User: The target is the phage PhiH1 repressor protein from Natrialbaceae.

Target sequence: MRTHASWMSKNDDRILEYLAHHGPQRALELRSALADRSAALDFRPMYLQKRLEILADAGLVSYDGLKYDVSSRGRAYLAGEFDASTLSRRRSS

Starting antibody Fv, numbered sequentially along each chain: VH: QVQLQQSGPRLVRPSQTLSLTCAISGDSISSKHRYWSWIRQSPSRGLEWLGRTDLGFDDDNDYAVSVKSRITVNPDTSRNQFTLQLNSVTPEDTALYYCARTDEQNGMSGFQYWGQGTLVTVSS VL: QSALTQPASVSGSPGQSITISCTGTSSDVGRYDFVSWYQQHPDKAPKVLLYDVTKRSSGVSSRFSGSKSGNTASLTISGLQAEDQADYHCSSFAYFGLTVFGGGTKLTVL

A model of the two together, with the target as the first chain:
Amino acid sequence: MRTHASWMSKNDDRILEYLAHHGPQRALELRSALADRSAALDFRPMYLQKRLEILADAGLVSYDGLKYDVSSRGRAYLAGEFDASTLSRRRSS
Amino acid sequence: QVQLQQSGPRLVRPSQTLSLTCAISGDSISSKHRYWSWIRQSPSRGLEWLGRTDLGFDDDNDYAVSVKSRITVNPDTSRNQFTLQLNSVTPEDTALYYCARTDEQNGMSGFQYWGQGTLVTVSS
Amino acid sequence: QSALTQPASVSGSPGQSITISCTGTSSDVGRYDFVSWYQQHPDKAPKVLLYDVTKRSSGVSSRFSGSKSGNTASLTISGLQAEDQADYHCSSFAYFGLTVFGGGTKLTVL
């Protein structure tokens, strides 16, 4: 069972799950793919970009300068093997 | 035609809360592809973005680091408007305040519509 | 100081070309292609000229063009005209959902 941090959005699970199943994505590719799956996942570009950056700062997502992917920590979180409630908030807060 | 009409007091005492309202006509604050911001301008600092609301699509307003501890931007869908509240003001908050809209249809790039500006003086 | 650096002033003669720089960091100008430029005449609100680095807003003359290299964006005004005399501002989207402005540039047409 996954344990959220207080700063996480419910949408973060959907983002991490997609990356875990489909591999590295550019932010715009990810946005289009999520929107195709559900109207509830038709995120605005700025919002998705911000979530990816927050998740990367927390170590749940990795970024190689072009594409985002789920990290080893992110995979452990999805499997219920890592308690995300211990992670710090994004740096700008 | 989209118009942003500002209102609020022009003089605020130090330590009080500055409150401004931006009323929207020709558009809906609930439009999914919009961001609604407050920006201020002073001779010493130029233009300074303060914060934005996206109507809480995921309840996630963004605020400039310099004011984050004192600022709130609140949408009001029933009145088609949004407000700025800036707590504990000092004379350094004296500025010309603008509300503005970003049109996300072409990326999150520019403030294409601006209010008329409200000069707020913080003085005893 | 804001995250974006612009020259305080630039001047040019009618018909010449001028360029205004806007230098940020790898967390803003260097990270995203979301740079905008604004023209502001005295006692008026800013008016967007360019967005997304290169795209002109509706009704803006093709004399205004934009570019970016690394952490620096540039606004170029060709065929300078007296009406171009104004303040010019840049802005960029920044890391963690922030927006930042440059300090502004006063353009004088001689």
């Amino acid at each position: 069972m996954r344990t959220h941090a207080s700063w996480m959005s419910k949408n973060d699970d959907r983002i991490l799950e997609y990356l875990a199943h489909h591999g590295p994505q550019r932010a715009l590719e990810l946005r289009s793919a999520l929107a195709d799956r559900s109207a509830a996942l038709d995120f605005r570009p700025m919002y998705l970009q911000k979530r990816l950056e927050i998740l990367a700062d927390a170590g749940l997502v990795s970024y190689d300068g072009l594409k985002y992917d789920v990290s080893s920590r992110g995979r452990a979180y999805l499997a219920g093997e890592f308690d995300a409630s211990t992670l710090s908030r994004r740096r700008s807060s | 035609q989209v118009q942003l009409q500002q209102s609020g007091p022009r003089l605020v005492r130090p330590s009080q809360t500055l409150s401004l309202t931006c009323a929207i006509s020709g558009d809906s604050i609930s439009s999914k592809h919009r961001y609604w911001s407050w920006i201020r301008q002073s001779p010493s600092r130029g233009l300074e973005w303060l914060g934005r609301t996206d109507l809480g699509f995921d309840d996630d307003n963004d605020y400039a680091v310099s004011v984050k501890s004192r600022i709130t931007v609140n949408p009001d869908t029933s009145r088609n408007q949004f407000t700025l509240q800036l707590n504990s003001v000092t004379p350094e908050d004296t500025a010309l305040y603008y509300c503005a809209r970003t049109d996300e249809q072409n990326g999150m790039s520019g403030f294409q519509y601006w209010g008329q500006g409200t000069l707020v003086t913080v003085s005893s | 100081q804001s995250a974006l650096t612009q020259p305080a002033s630039v001047s040019g003669s009618p018909g010449q070309s001028i360029t205004i720089s806007c230098t940020g960091t790898s967390s803003d100008v260097g990270r995203y292609d979301f740079v905008s430029w604004y023209q502001q005449h005295p006692d008026k609100a800013p008016k967007v000229l360019l967005y997304d680095v290169t795209k002109r807003s509706s009704g803006v003359s093709s004399r205004f063009s934009g570019s970016k290299s690394g952490n620096t964006a540039s606004l170029t005004i060709s065929g300078l005209q007296a009406e171009d005399q104004a303040d010019y501002h840049c802005s960029s989207f920044a890391y963690f959902g922030l927006t930042v402005f440059g300090g502004g540039t006063k353009l004088t047409v001689l």

Reply: All structures and binding effects here are model predictions, so experiments might show something different.

User: Is F to I at position 93, in VL's CDR-L3, harmful or helpful?

Reply: Neither, apparently: predicted binding is about the same, so the starting design stays. VL F93 rests against target M46 and Q49. The smaller isoleucine reaches only M46, suggesting that the ring's contact with Q49 adds little.

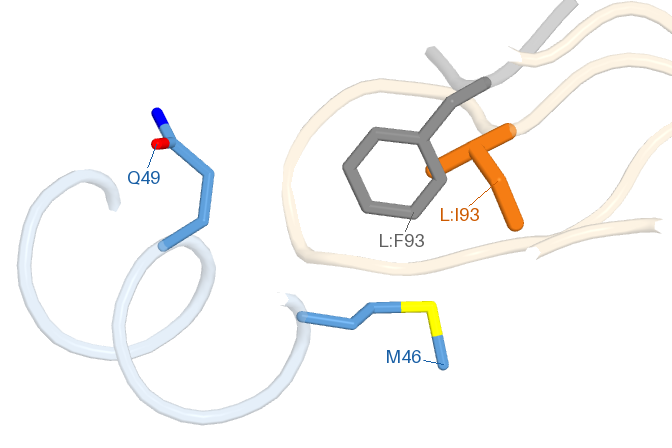
F to I at VL position 93, with the old side chain gray, the new one orange, and target M46 and Q49 blue. These views use one predicted model apiece and draw its polar contacts as dashes; the discussion ignores those that don't recur across predictions.

User: Hypothetically, would D to S at position 54, in VH's CDR-H2, make binding worse or better?

Reply: Far better, by prediction, and this becomes the best design so far. VH D54 has a salt bridge and a backbone hydrogen bond to target R44, while serine simply hydrogen-bonds to it. However, VH Y35 now also bonds to R44, and VH H33 to target D42. A small, neutral side chain may let these neighbors settle into place.

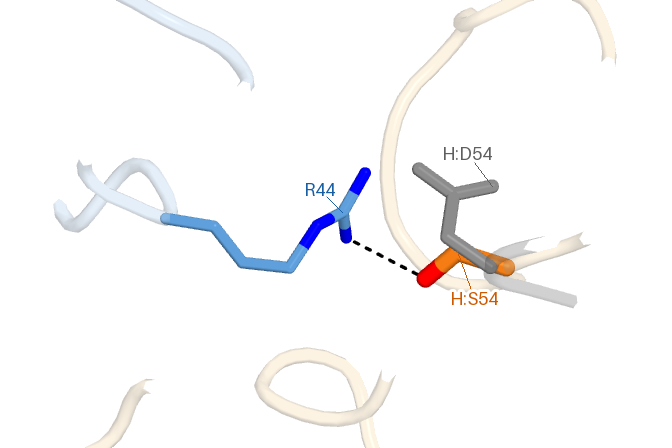
D to S at VH position 54, beside target R44.

User: Are D to K at position 59 and E to Q at position 104, both in VH, likely to hurt the interaction?

Reply: Yes, the pair is predicted to hurt it badly and is dropped. In CDR-H2, D59 forms a salt bridge with target R44 and lies against Y47; lysine, charged like arginine, finds no lasting contact. In CDR-H3, glutamine still touches target R44 and M46 but loses P45 and the hydrogen bond to M46's backbone. Either swap could be responsible.

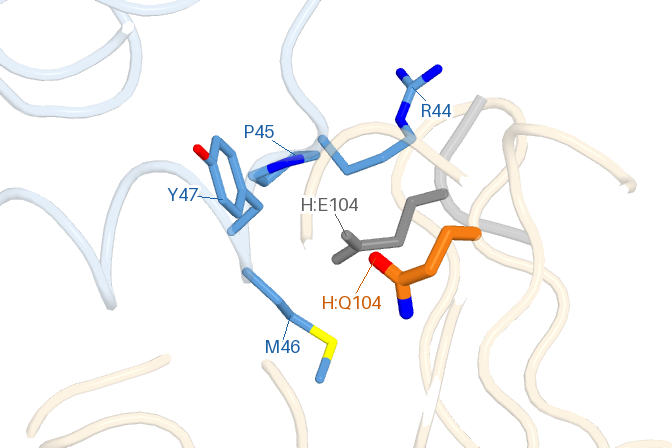
E to Q at VH position 104, with target R44, P45, M46 and Y47.

User: Is D to W at VH position 59, alone, harmful or helpful?

Reply: Very harmful, the predictions say, so D59 stays. Tryptophan gives up the contacts with target R44 and Y47 without settling anywhere else on the target, and VH H33 loses its bonds to target D42. Bulk seems no substitute for the negative charge.

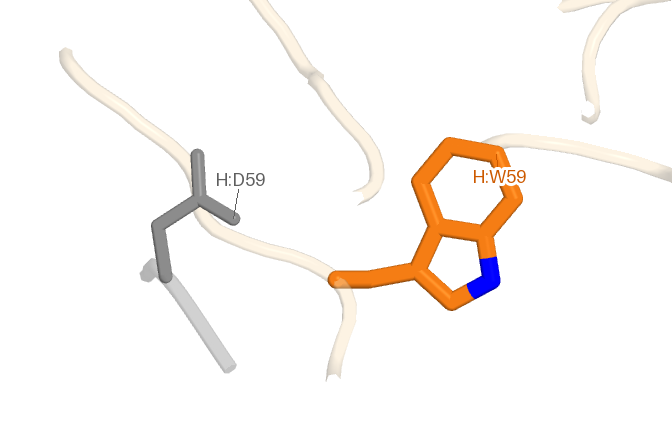
D to W at VH position 59, with the old binder laid onto the new pose.

User: Would S to W at position 54 with D to S at position 58, both in VH's CDR-H2, make binding worse or better?

Reply: Much worse in the model, and neither is kept. Tryptophan presses against target R44 and Y47 but lacks serine's hydrogen bond to R44. VH D58 hydrogen-bonds to target S9 and Y47, whereas its replacement merely touches Y47. Trading polar bonds for packing may be costly at either position.

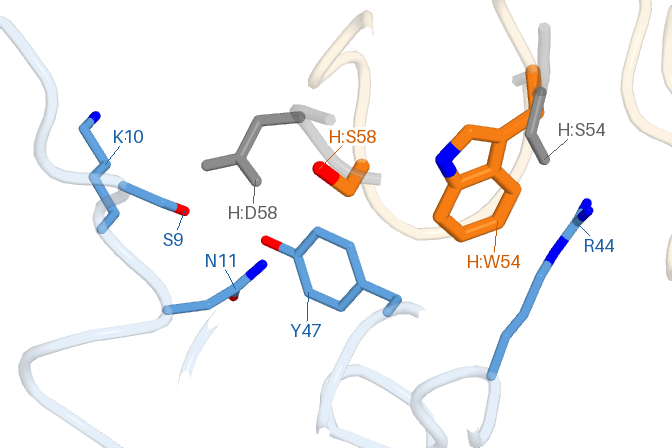
S to W at VH position 54 and D to S at 58, near target S9, R44 and Y47.

User: Could you tell me whether D to G at VH position 59, with F to L at VL position 96, is likely to hurt?

Reply: Yes, predicted binding falls, so the variant is set aside. Glycine has no side chain to pair with target R44. In CDR-L3, leucine keeps the backbone hydrogen bond and packing with target E53, and touches I54 in place of D57 and S92. This variant cannot separate the two effects.

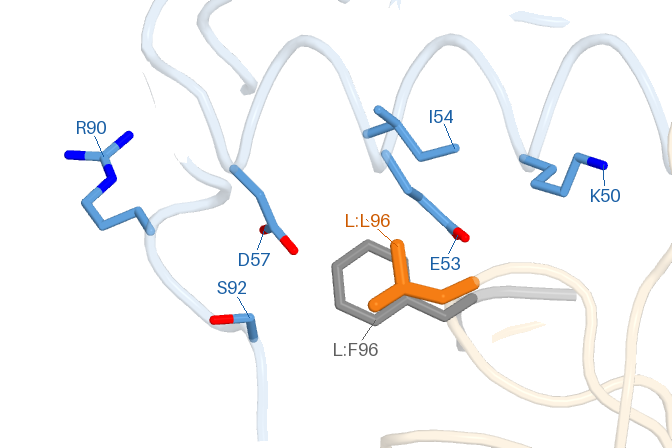
F to L at VL position 96, near target E53, I54, D57 and S92.

User: Is Y to M at position 95, in VL's CDR-L3, harmful or helpful?

Reply: Neither, going by the prediction, and Y95 stays. Both side chains lie against target E53, so that contact apparently needs no ring. Some contacts elsewhere slip, including VL Y32's packing against E53, without evident cost.

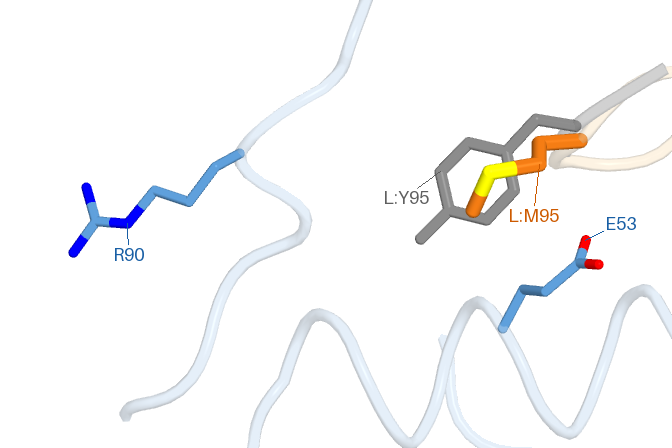
Y to M at VL position 95, with target E53 and R90.

User: Hypothetically, would D to L at VH position 59 make this binder worse or better?

Reply: Far worse, as modelled, so it is not kept. Leucine is close to aspartate in size but uncharged, and it holds neither target R44 nor Y47. VH D60 picks up Y47 and a salt bridge to target K50, which evidently does not compensate.

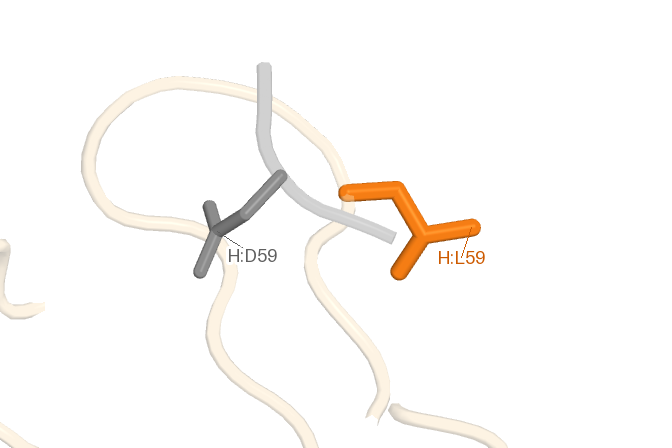
D to L at VH position 59, with the old binder superimposed on the new pose.

User: Are M to N at VH position 108 and F to L at VL position 96 likely to hurt the interaction?

Reply: No, they are actually predicted to help, and both enter the best design so far. VL L96 again keeps target E53 and exchanges D57 and S92 for I54, a natural partner for an aliphatic side chain. Neither residue at VH position 108, in CDR-H3, touches the target consistently, so contacts cannot explain any share it has.

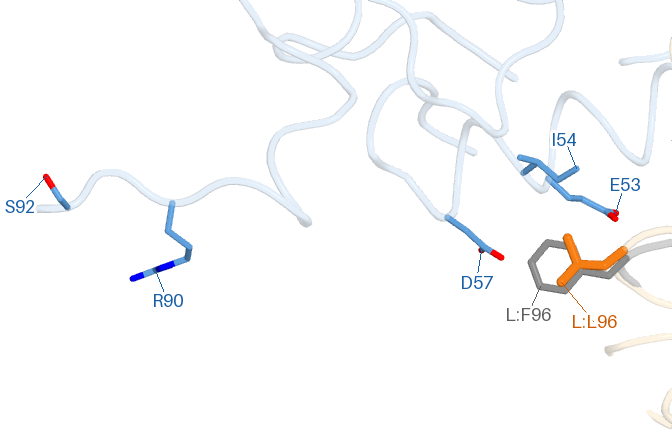
F to L at VL position 96, with target E53, I54, D57, R90 and S92.

User: Is F to E at position 57 plus D to W at position 59, both in VH's CDR-H2, harmful or helpful?

Reply: Strongly harmful to predicted binding, and both are discarded. VH F57 nestles against target F43, R44 and Y47, while glutamate only grazes S9, K10 and N11. Tryptophan again forfeits the salt bridge to R44. Since that swap is very damaging alone, glutamate's part is unclear.

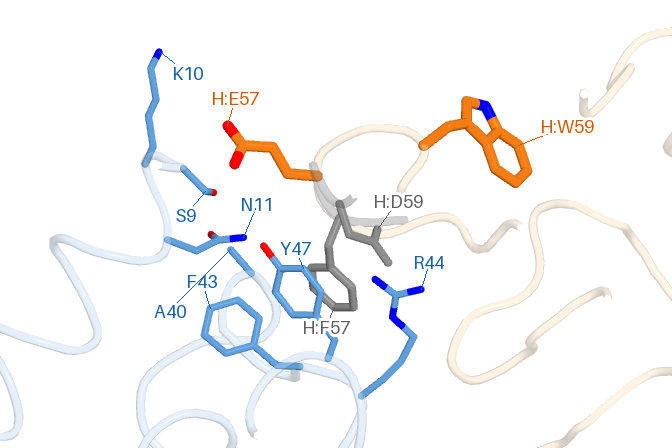
F to E at VH position 57 and D to W at 59, near target S9, K10, N11, F43, R44 and Y47.

User: Would G to D at VH position 56, in the same loop, make binding worse or better?

Reply: Worse, according to the model, so G56 stays. Glycine hardly meets target R44, and aspartate gains a salt bridge to it. But VH K32 loses hydrogen bonds to target A39 and R44, and VH H33 loses its bond to D42's backbone. The added side chain may unsettle a network worth more than the new charge pair.

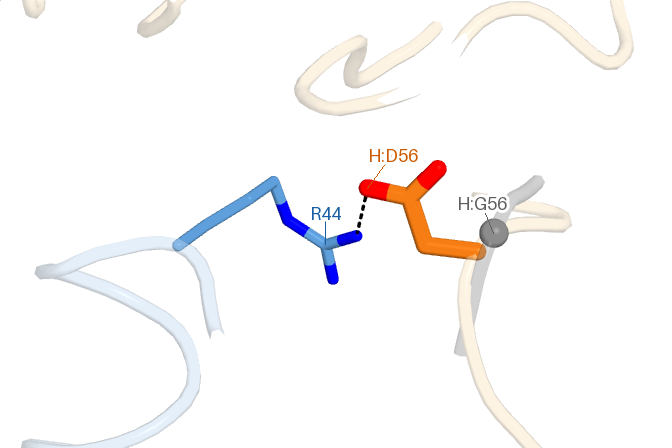
G to D at VH position 56, beside target R44.

User: Could you tell me whether H to Y at position 33 and F to D at position 57, both in VH, are likely to hurt?

Reply: No, predicted binding stays about level, and the best design so far is unchanged. In CDR-H1, tyrosine keeps histidine's contacts with target R44 and the D42 side chain, but not its bond to D42's backbone. VH D57 still touches target F43 and Y47, adding a salt bridge to R44 and hydrogen bonds to N11, R44 and Y47. VH Y35 loses its bond to R44, so gains and losses may cancel.

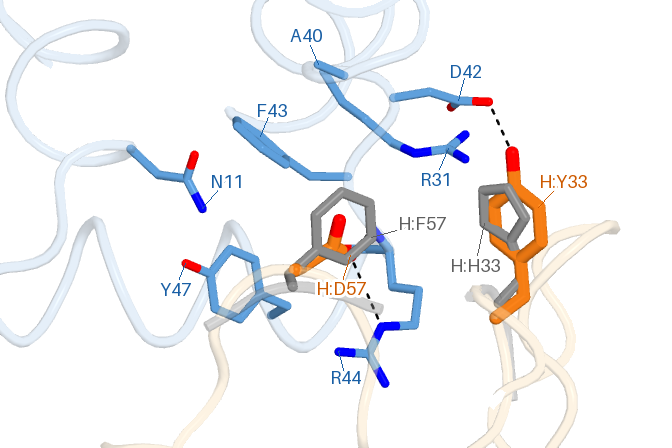
H to Y at VH position 33 and F to D at 57, near target N11, D42, F43, R44 and Y47.

User: Is E to D at VH position 104 harmful or helpful?

Reply: Harmful, apparently: computed binding weakens, so E104 stays. Aspartate preserves the charge, the packing against target R44 and M46, and the bond to M46's backbone. It no longer reaches target P45, and VH H33 loses a bond to target D42, suggesting that glutamate's extra length matters.

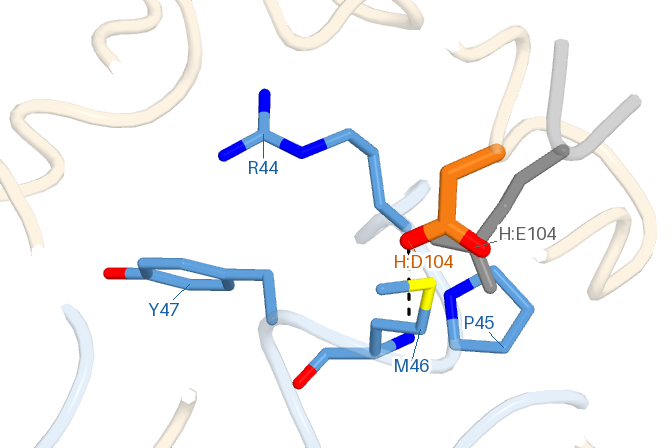
E to D at VH position 104, with target R44, P45, M46 and Y47.

User: Hypothetically, would T to M at position 99, in VL's CDR-L3, make binding worse or better?

Reply: Better, by prediction, making this the best design so far. Threonine has no stable target contact, and methionine just brushes target M46. Meanwhile VH S109 meets M46 and VL F34 meets target Q49, although VH D60 loses its backbone bond to target K50. The benefit may be indirect, through snugger packing nearby.

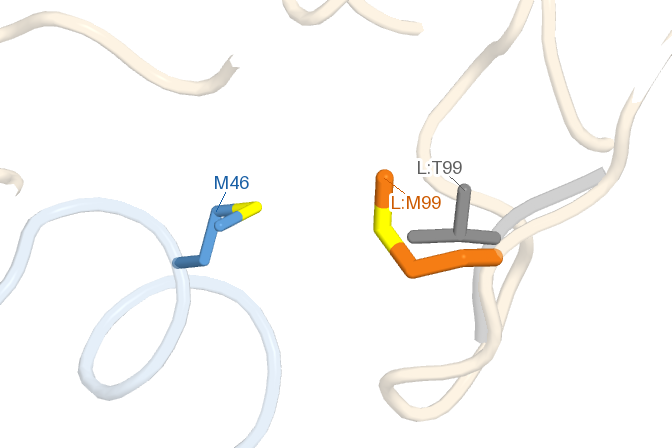
T to M at VL position 99, beside target M46.

User: Are D to S at position 58 and E to V at position 104, both in VH, likely to hurt the interaction?

Reply: Yes, the expected loss is large, and neither is kept. Beforehand, VH D58 hydrogen-bonds to target S9 and Y47, while VH E104 lies along R44, P45 and M46 and bonds to M46's backbone. The variant cannot be placed reliably on the target, so its new contacts are unknown.

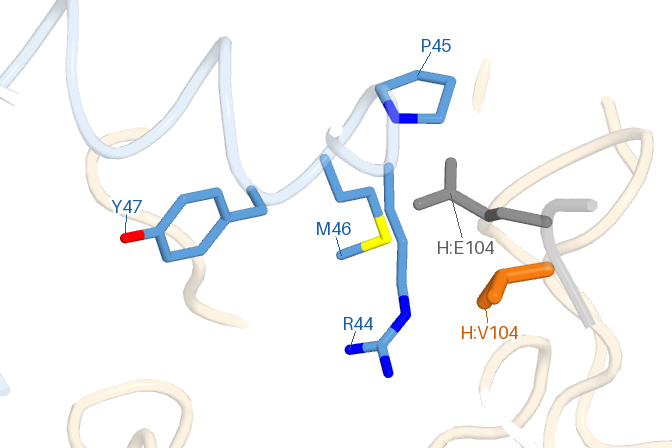
E to V at VH position 104, with target R44, P45, M46 and Y47.

User: Is L to F at VL position 96 harmful or helpful?

Reply: Harmful, in the model, so L96 stays. Phenylalanine keeps target E53 but leaves I54 for D57, R91 and S92. VL F34 and Y95 also lose their packing against target Q49 and D57, respectively. This reversal isolates position 96 and supports leucine, perhaps because I54 offers a better hydrophobic partner.

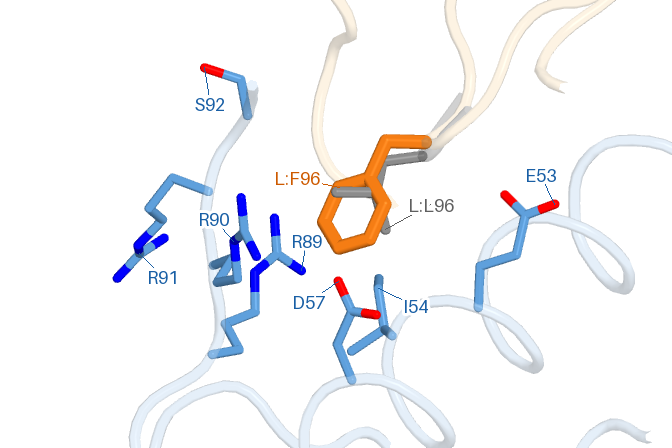
L to F at VL position 96, near target E53, I54, D57, R91 and S92.

User: Which design is best overall?

Reply: It carries D to S at position 54 and M to N at position 108 in VH, with F to L at position 96 and T to M at position 99 in VL. It is predicted to bind far better than the start, with a confidently modelled interface.

Its sequence: VH: QVQLQQSGPRLVRPSQTLSLTCAISGDSISSKHRYWSWIRQSPSRGLEWLGRTSLGFDDDNDYAVSVKSRITVNPDTSRNQFTLQLNSVTPEDTALYYCARTDEQNGNSGFQYWGQGTLVTVSS VL: QSALTQPASVSGSPGQSITISCTGTSSDVGRYDFVSWYQQHPDKAPKVLLYDVTKRSSGVSSRFSGSKSGNTASLTISGLQAEDQADYHCSSFAYLGLMVFGGGTKLTVL

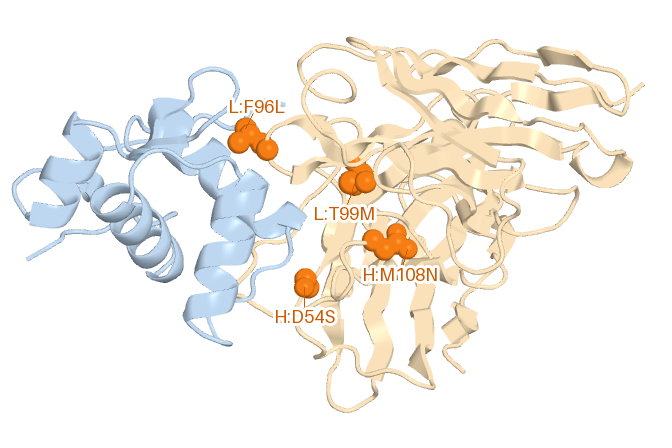
The whole final complex, with the target pale blue, the binder pale orange and side chains that differ from the start as orange spheres.

User: What does this target want from a binder?

Reply: The predictions favor a polar network around target R44: an acid at VH 59, a small neutral serine at VH 54, and hydrogen bonds from VH K32, H33 and Y35 to the stretch from target A39 to Y47. VH D58 bonds to target S9 and Y47, and VH 104 prefers the longer acid, which spans R44 to M46.

Along the target's helix, VH D62 pairs with K50, while VL R31 and Y32 engage E53. The predictions favor leucine at VL 96 against target I54, and methionine at VL 99 near M46. VL 93 tolerates isoleucine, VL 95 methionine, and VH 33 and 57 tyrosine and aspartate together.

They argue against replacing VH D59, shortening VH E104, or putting aspartate at VH 54 or 56. A salt bridge to R44 appears worthwhile only where it leaves the surrounding hydrogen bonds intact.